Our target is an EthD domain-containing protein from Sphingobium. The site we care about is formed mostly by helices and the loops beside them, with strand residues contributing as well, and it mixes aromatic and other hydrophobic side chains with charged ones.

Here is the target sequence: MFKIMTLMKRKSGTSMQQLIDYYENTHSALGLKVWKEIGKAPKRYVRRYFRPMTFGTEQEDMGEAPEMPFDVAMELWFDSREDCEEFFRLGSAPPNGDLFAEDERRFLERDRSLMVVLEEHETDLSA

And here is the starting design, a helical minibinder of 73 residues: MRSKEEMEEEAEFLLSLIKKYIGEEQAERAVEYLREKGSILNVDDLKEFVDDHFSVPSQSMLLSKLEEFIKRR

Folding the sequences together gives this model.
């Protein structure tokens, strides 16, 4: 598997719940629609939303989340690097790139993003 | 402050990344955008094009590769 992760920050003045609602109900649906039209989709599409960890306190919902450098990690998985590259070529062809960019401006601070390729090392914990 | 020559090198590199990872159609649109801005290869104008037309993952990938190029120069 070839795996990428994009770390993103929500738009200033929005809550974590607003981020989750928009990404899950609107932006991810746009992604699925474009991928269906281009005939190319990731093997896995995952959004991982961050919550600050607190130990020994009852304030899990503090009203305002502490400032974090990123609020969400989005993962896309592919069979190979070549599949990933084709996916991005097709997904960036006009008007697809414009559609994604315009929608992202509604809920993300786009210049605060970072994309990485994942190199996974796993310890087998089975008996 | 980057020189004119440094900005031209950076623009040529970023354009090559667009060709390689995005495709010829967007590379052609990027070149046309630069022509409309006055025909000088200017990396800041090309970054504006990238911000206008590419998704967060694509933009982030291209700009990270450009930053690596600048640091190794």
């Amino acid at each position: 598997m070839f795996k990428i992760m994009t770390l993103m920050k929500r738009k200033s003045g929005t809550s974590m719940q607003q981020l989750i609602d928009y990404y899950e109900n609107t932006h991810s649906a746009l992604g699925l629609k474009v991928w269906k039209e281009i005939g190319k989709a990731p093997k896995r599409y995952v959004r991982r939303y961050f919550r600050p960890m607190t130990f020994g306190t009852e304030q899990e919902d503090m009203g305002e989340a502490p400032e974090m450098p990123f609020d969400v990690a989005m993962e896309l998985w592919f069979d190979s690097r070549e599949d990933c590259e084709e996916f991005f070529r097709l997904g960036s062809a006009p008007p697809n790139g414009d559609l994604f960019a315009e929608d992202e401006r509604r809920f993300l601070e786009r210049d605060r993003s970072l994309m990485v390729v994942l190199e996974e090392h796993e310890t087998d914990l089975s008996a | 402050m980057r020189s004119k020559e440094e900005m031209e090198e950076e623009a040529e590199f970023l354009l090559s990344l667009i060709k390689k990872y995005i495709g010829e159609e967007q590379a052609e649109r990027a070149v046309e955008y630069l022509r409309e801005k006055g025909s000088i290869l200017n990396v800041d104008d090309l970054k504006e094009f990238v911000d206008d037309h590419f998704s967060v993952p694509s933009q982030s990938m291209l700009l990270s590769k450009l930053e690596e190029f600048i640091k190794r120069r």

Every structure here is modelled, and every verdict on binding is a prediction drawn from the model rather than a measurement.

At the start, the binder's first two helices meet the target around Arg89, Ser92 and Pro94. The end of its third helix hydrogen bonds to target Asp98, Arg105 and Arg110, and the following loop and fourth helix lie against target Phe88, Phe100 and Met115. We compare each variant with the parent sequence, meaning the best design so far.

Let's begin with S58D, in the fourth helix, where binder Ser58 hydrogen bonds to target Ser92. This variant is probably a far worse binder. It cannot be placed reliably on the target, so we have no new contacts to read. One possibility is that a larger, charged side chain is hard to accommodate beside target Phe88.

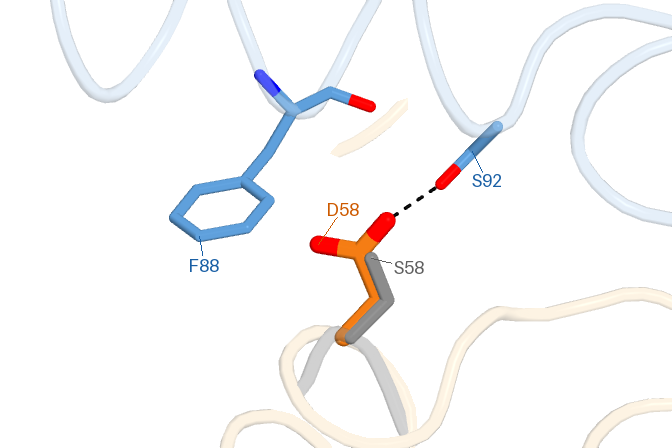
S58D is shown near target Phe88 and Ser92, with the old side chain in gray, the new one in orange and the target's residues in blue. Only one of the repeated predictions is pictured each time, with dashes for its possible hydrogen bonds; the text follows the consensus of the predictions, so the two can differ.

Next is Q26I, in the second helix. Binder Gln26 hydrogen bonds to the backbone of target Ser92 and rests against Pro94. The mutation is predicted to weaken binding. Isoleucine still meets Pro94, but its side chain cannot hydrogen bond, and the backbone bonds from binder Lys20 to target Arg89 and from binder His53 to target Asp98 also disappear. The amide may help hold the binder in register.

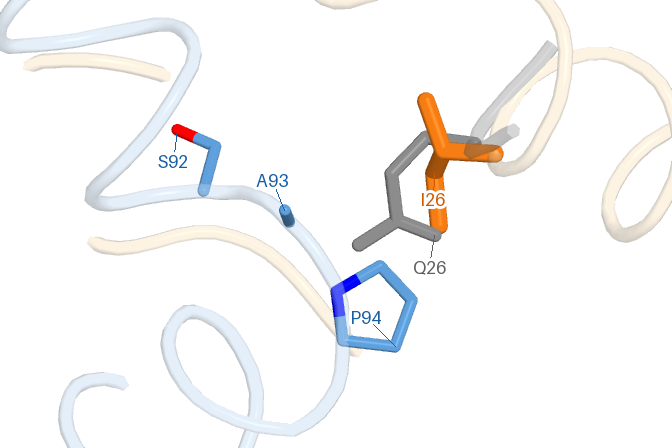
Q26I is shown with target Ser92, Ala93 and Pro94.

Now take S58A, which removes the binder hydroxyl that bonds to target Ser92. Applied to this binder, it is predicted to be beneficial for binding. Ala58 only grazes target Phe88 and Ser92, while binder Phe54 gains contact with Ser92 and binder Val56 trades target Met8 for Ser113. A small, nonpolar residue seems to let its neighbours settle, which may be worth more than the hydrogen bond. S58A joins the parent sequence.

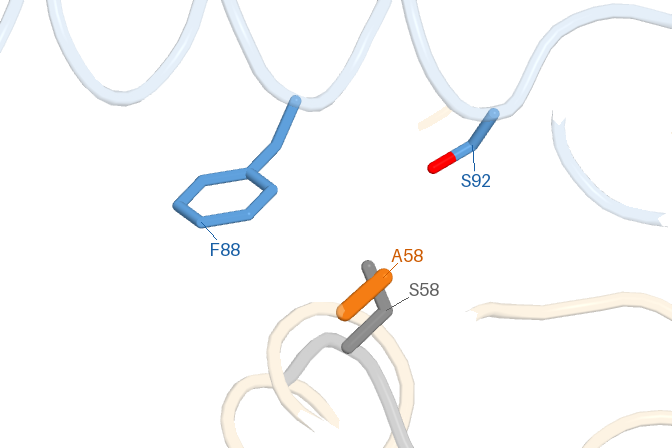
S58A is shown beside target Phe88 and Ser92.

A58R replaces that alanine, with its light touch on target Phe88 and Ser92, by a long, charged side chain. We probably have a far worse binder. Arg58 lies against Phe88, but binder Tyr21, Asp52 and Phe54 lose their contacts with target Glu85, Arg105 and Ser92, respectively. Such scattered losses suggest that making room for arginine shifts the whole binder. We keep alanine.

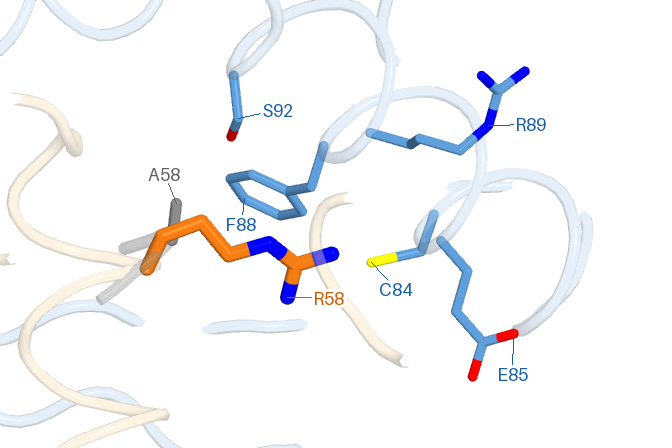
A58R is shown among target Cys84, Glu85, Phe88, Arg89 and Ser92.

S55K takes us to the loop before the fourth helix, where binder Ser55 sits against target Phe100. It is expected to weaken binding greatly. No dependable bound arrangement emerges, so we can only infer that a long, charged side chain suits this aromatic neighbourhood poorly.

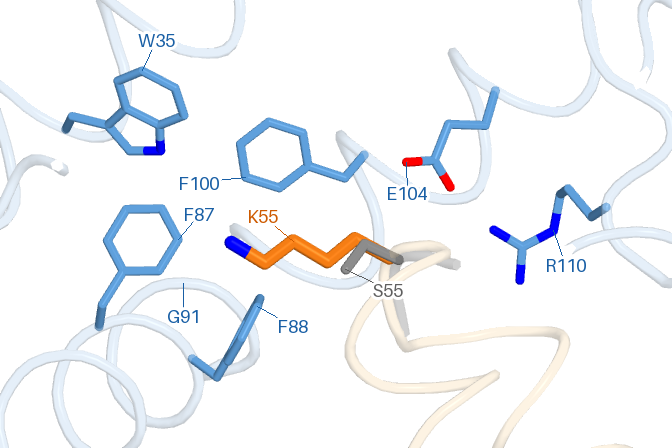
S55K is shown with target residues including Trp35, Phe87, Phe88 and Phe100.

In the first helix, I22M changes a binder residue that leans on target Ser92. This mutation is predicted to benefit binding. Methionine meets the same serine, so the contacts don't explain the gain, although a flexible, unbranched chain may fit more comfortably. We carry I22M forward alongside S58A.

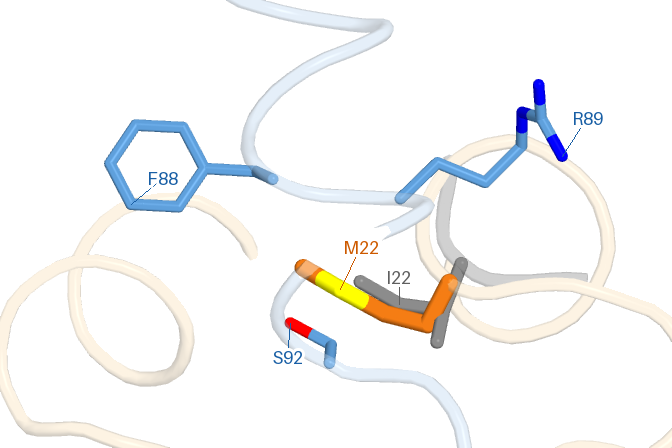
I22M is shown near target Phe88, Arg89 and Ser92.

Next door, G23A adds a methyl group to a binder loop glycine that just brushes target Arg89. The result is probably a worse binder. The Ala23 backbone hydrogen bonds to target Arg89 and Ser92, the residue touches Ala93, and binder Lys65 pairs with target Glu85. Yet binder Tyr21, Met22 and Asp52 lose their contacts with target Glu85, Ser92 and Arg105. Glycine may permit a turn that serves the wider interface better, and it stays.

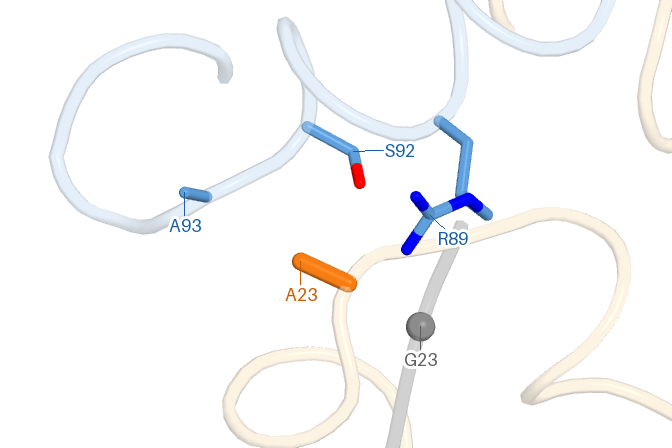
G23A is shown with target Arg89, Ser92 and Ala93.

E25N removes a charge from the second helix, where binder Glu25 touches target Pro94. It is predicted to have essentially no effect on binding. Asparagine makes the same contact, which suggests that the charge matters little here. The parent sequence keeps Glu25.

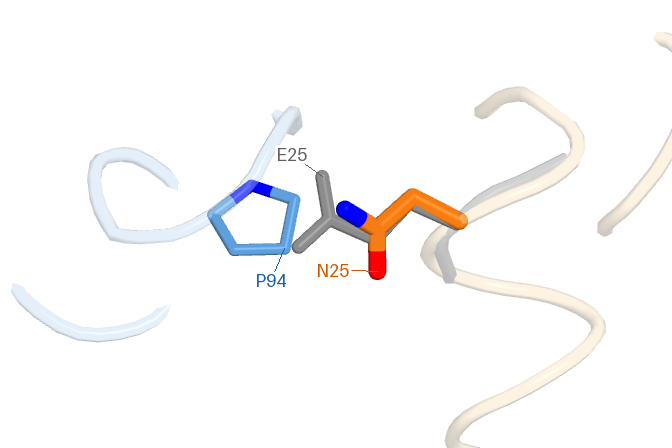
E25N is shown next to target Pro94.

What about P57L? Binder Pro57, near the start of the fourth helix, rests against target Phe88. Applied to this binder, the mutation is predicted to be neutral. Leucine keeps that contact and reaches the target's strand residues Thr6, Met74 and Met115. Binder Gln59 gains a hydrogen bond to target Arg110, while binder Met61 leaves Phe88. The added contacts may be offset by that loss, or by giving up proline's rigidity. Pro57 stays.

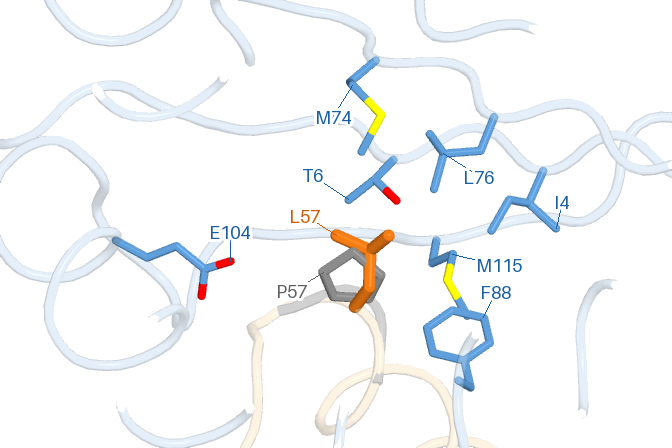
P57L is shown with target residues including Thr6, Met74, Phe88 and Met115.

With Y21R we return to the first helix, where binder Tyr21 lies against target Glu85. This is probably a neutral change. Arginine forms a salt bridge with Glu85, while the backbone bond between binder His53 and target Asp98 is lost. Charges must shed water to pair, so the bridge may bring little net gain. We keep tyrosine.

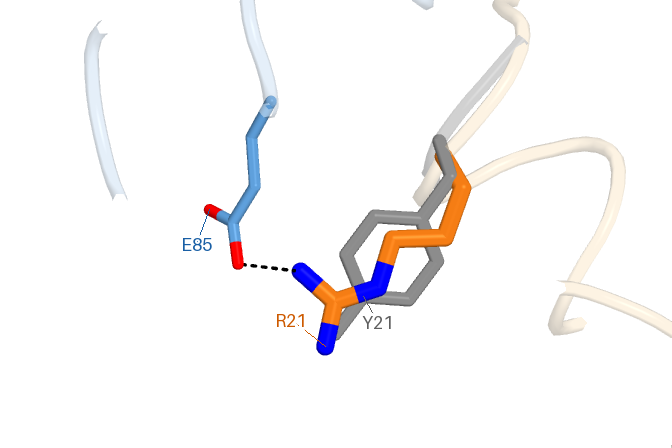
Y21R is shown beside target Glu85.

Now a pair, Q26L/Q59N. Binder Gln26 bonds to the backbone of target Ser92 and touches Pro94, and binder Gln59 only skims target Arg110. Together the mutations are predicted to weaken binding greatly. Leu26 touches Ser92 and Pro94 without the hydrogen bond, and Asn59 finds no lasting partner. Binder Met61 loses target Met115, though binder Lys65 gains a salt bridge to target Glu85. The missing bond echoes Q26I, but we cannot divide the cost between the two mutations. Neither is kept.

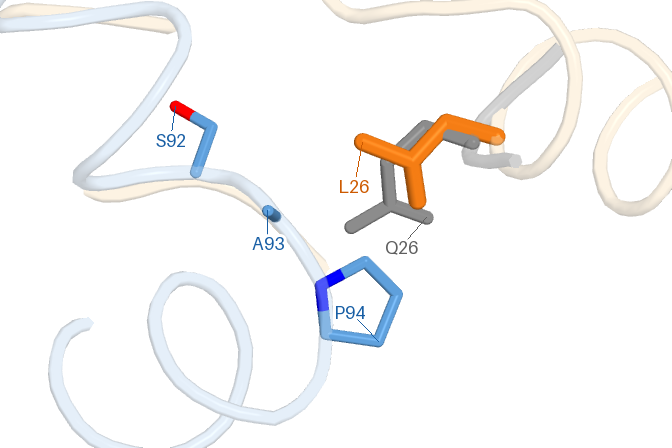
The Q26L mutation of this pair is shown with target Ser92, Ala93 and Pro94.

Q26N/F54L changes that same glutamine, which meets target Ser92 and Pro94, along with binder Phe54, which touches Ser92 and bonds through its backbone to target Arg110. Applied to this binder, the pair is predicted to be beneficial. Asn26 preserves both the hydrogen bond and the Pro94 contact. Leu54 keeps its backbone bond but leaves Ser92, and binder Met61 loses target Met115. Retaining an amide plausibly avoids the earlier penalty, but the contacts don't account for the gain, and neither mutation can be credited alone. Both enter the parent sequence.

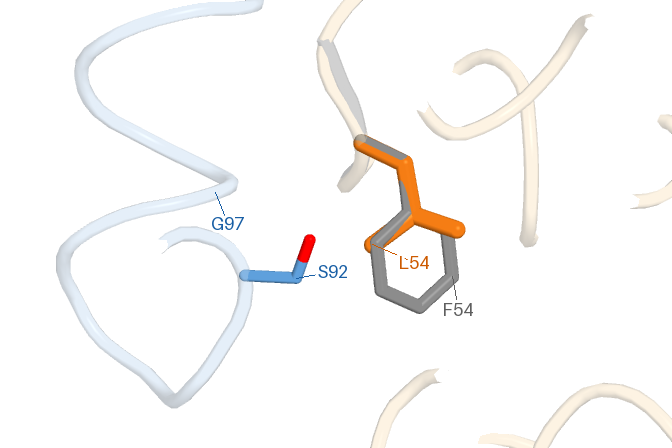
The F54L mutation of this pair is shown with target Ser92 and Gly97.

Consider S55Y/V56R. Binder Ser55 touches target Phe100, while binder Val56 nestles against target Glu104, Arg110 and Ser113, its backbone bonded to Glu104. This is probably a far worse binder. Tyr55 contacts target Phe87, Phe88, Ser92 and Phe100. Arg56 gives up Glu104 and bonds to the backbone of target Arg110, bringing two positive charges close together. The backbone bonds from binder Asp51 to target Arg105 and from binder His53 to target Asp98 also go. Crowding, repulsion or both could be responsible, and we leave the pair behind.

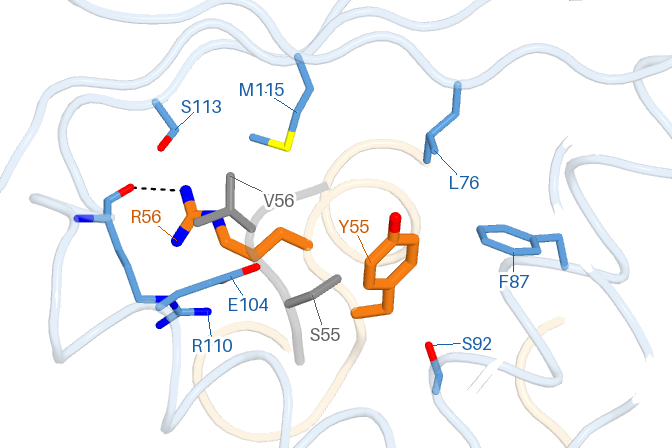
S55Y/V56R is shown with target residues including Phe87, Ser92, Glu104, Arg110 and Met115.

A58Y puts an aromatic ring where binder Ala58 lightly meets target Phe88 and Ser92. It is predicted to weaken binding sharply. Tyrosine lies against target Phe88, Gly91 and Ser92, and binder Met61 regains target Met115, so the contacts alone don't explain the result. Taken with aspartate and arginine, it suggests that this position has room only for something small.

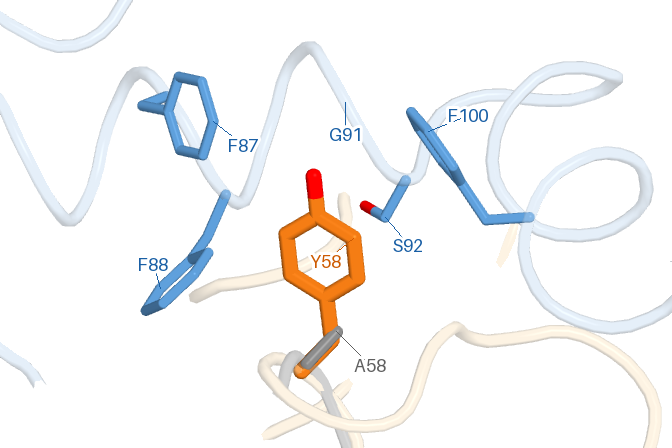
A58Y is shown among target Phe87, Phe88, Gly91, Ser92 and Phe100.

S55R revisits the binder serine that sits against target Phe100. The mutation is predicted to be strongly detrimental to binding. Arginine reaches target Phe88 as well as Phe100, but binder Asp51 loses its salt bridge to target Arg110, and binder Met22 and Val56 lose target Ser92 and Ser113, respectively. As with lysine, the likely difficulty is fitting bulk and charge among aromatic rings. Ser55 stays.

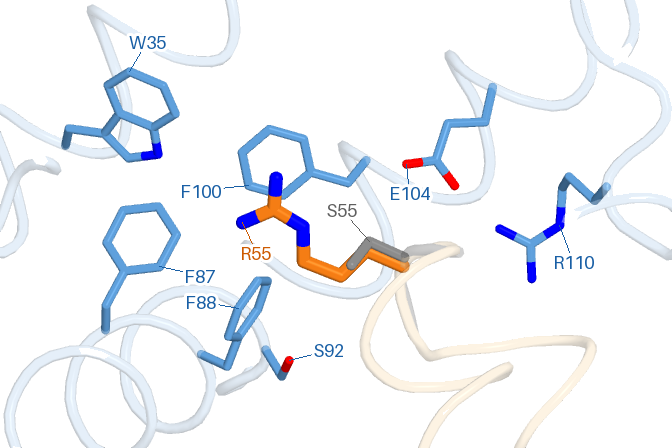
S55R is shown with target residues including Phe88, Phe100, Glu104 and Arg110.

In D51S/Q59F, both positions face target Arg110. Binder Asp51 forms a salt bridge with it and bonds through its backbone to both Arg110 and target Arg105, while binder Gln59 makes only glancing contact. This is probably a neutral change. Ser51 retains just the backbone bond to Arg110, Phe59 lies against that arginine, and binder Asp52 gains a salt bridge to Arg105. Gains and losses may roughly cancel, and the parent sequence is unchanged.

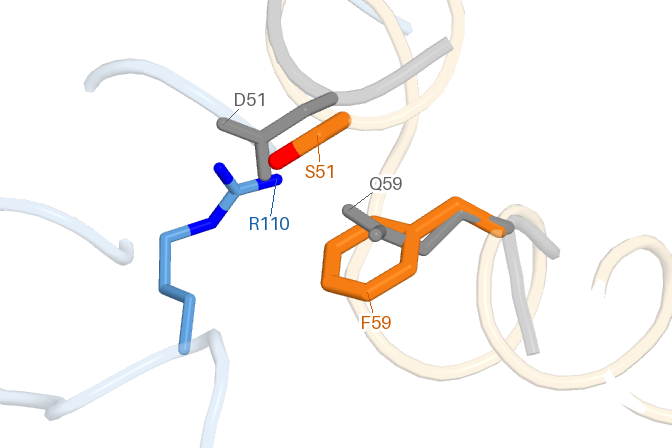
D51S/Q59F is shown around target Arg110.

So the best design overall carries I22M/Q26N/F54L/S58A, and it is predicted to bind far better than the start, with a confidently modelled interface.

Here is its sequence: MRSKEEMEEEAEFLLSLIKKYMGEENAERAVEYLREKGSILNVDDLKEFVDDHLSVPAQSMLLSKLEEFIKRR

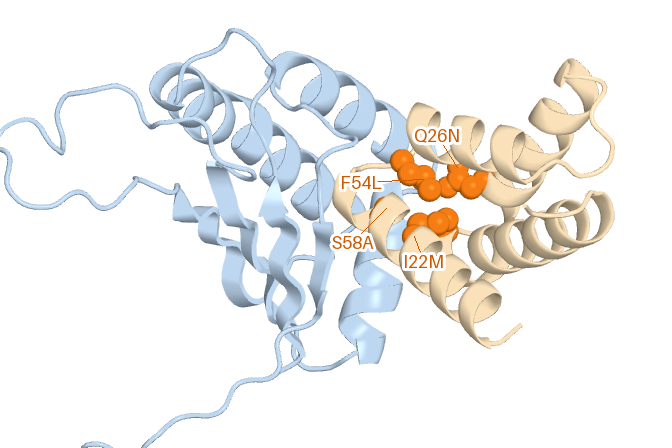
The whole final complex is shown with the target in pale blue, the binder in pale orange and the side chains changed by I22M/Q26N/F54L/S58A as orange spheres.

What, then, does this target want from a binder? The predictions favor keeping binder residues 51 to 56 closely seated, with their backbone hydrogen bonded to target Asp98, Glu104, Arg105 and Arg110. Around that stretch, binder Pro57 and Met61 cover target Phe88, and binder Arg29 pairs with target Asp98. They also favor small side chains facing the target's aromatic rings, serine at binder position 55 and alanine at 58. Elsewhere on the binder, they prefer methionine at 22, glycine at 23 and an amide at 26 that can reach the backbone of target Ser92, with asparagine doing best in company with leucine at 54.

Binder positions 21, 25 and 57 tolerate the substitutions we have seen, as do 51 and 59 when changed together. The things to avoid are bulk or charge at 58, long basic side chains at 55, enlarging 55 and 56 together, and a purely hydrophobic residue at 26. At this site, a side chain that touches more of the target often does nothing for predicted binding, or harms it, so always check what happens to the rest of the interface.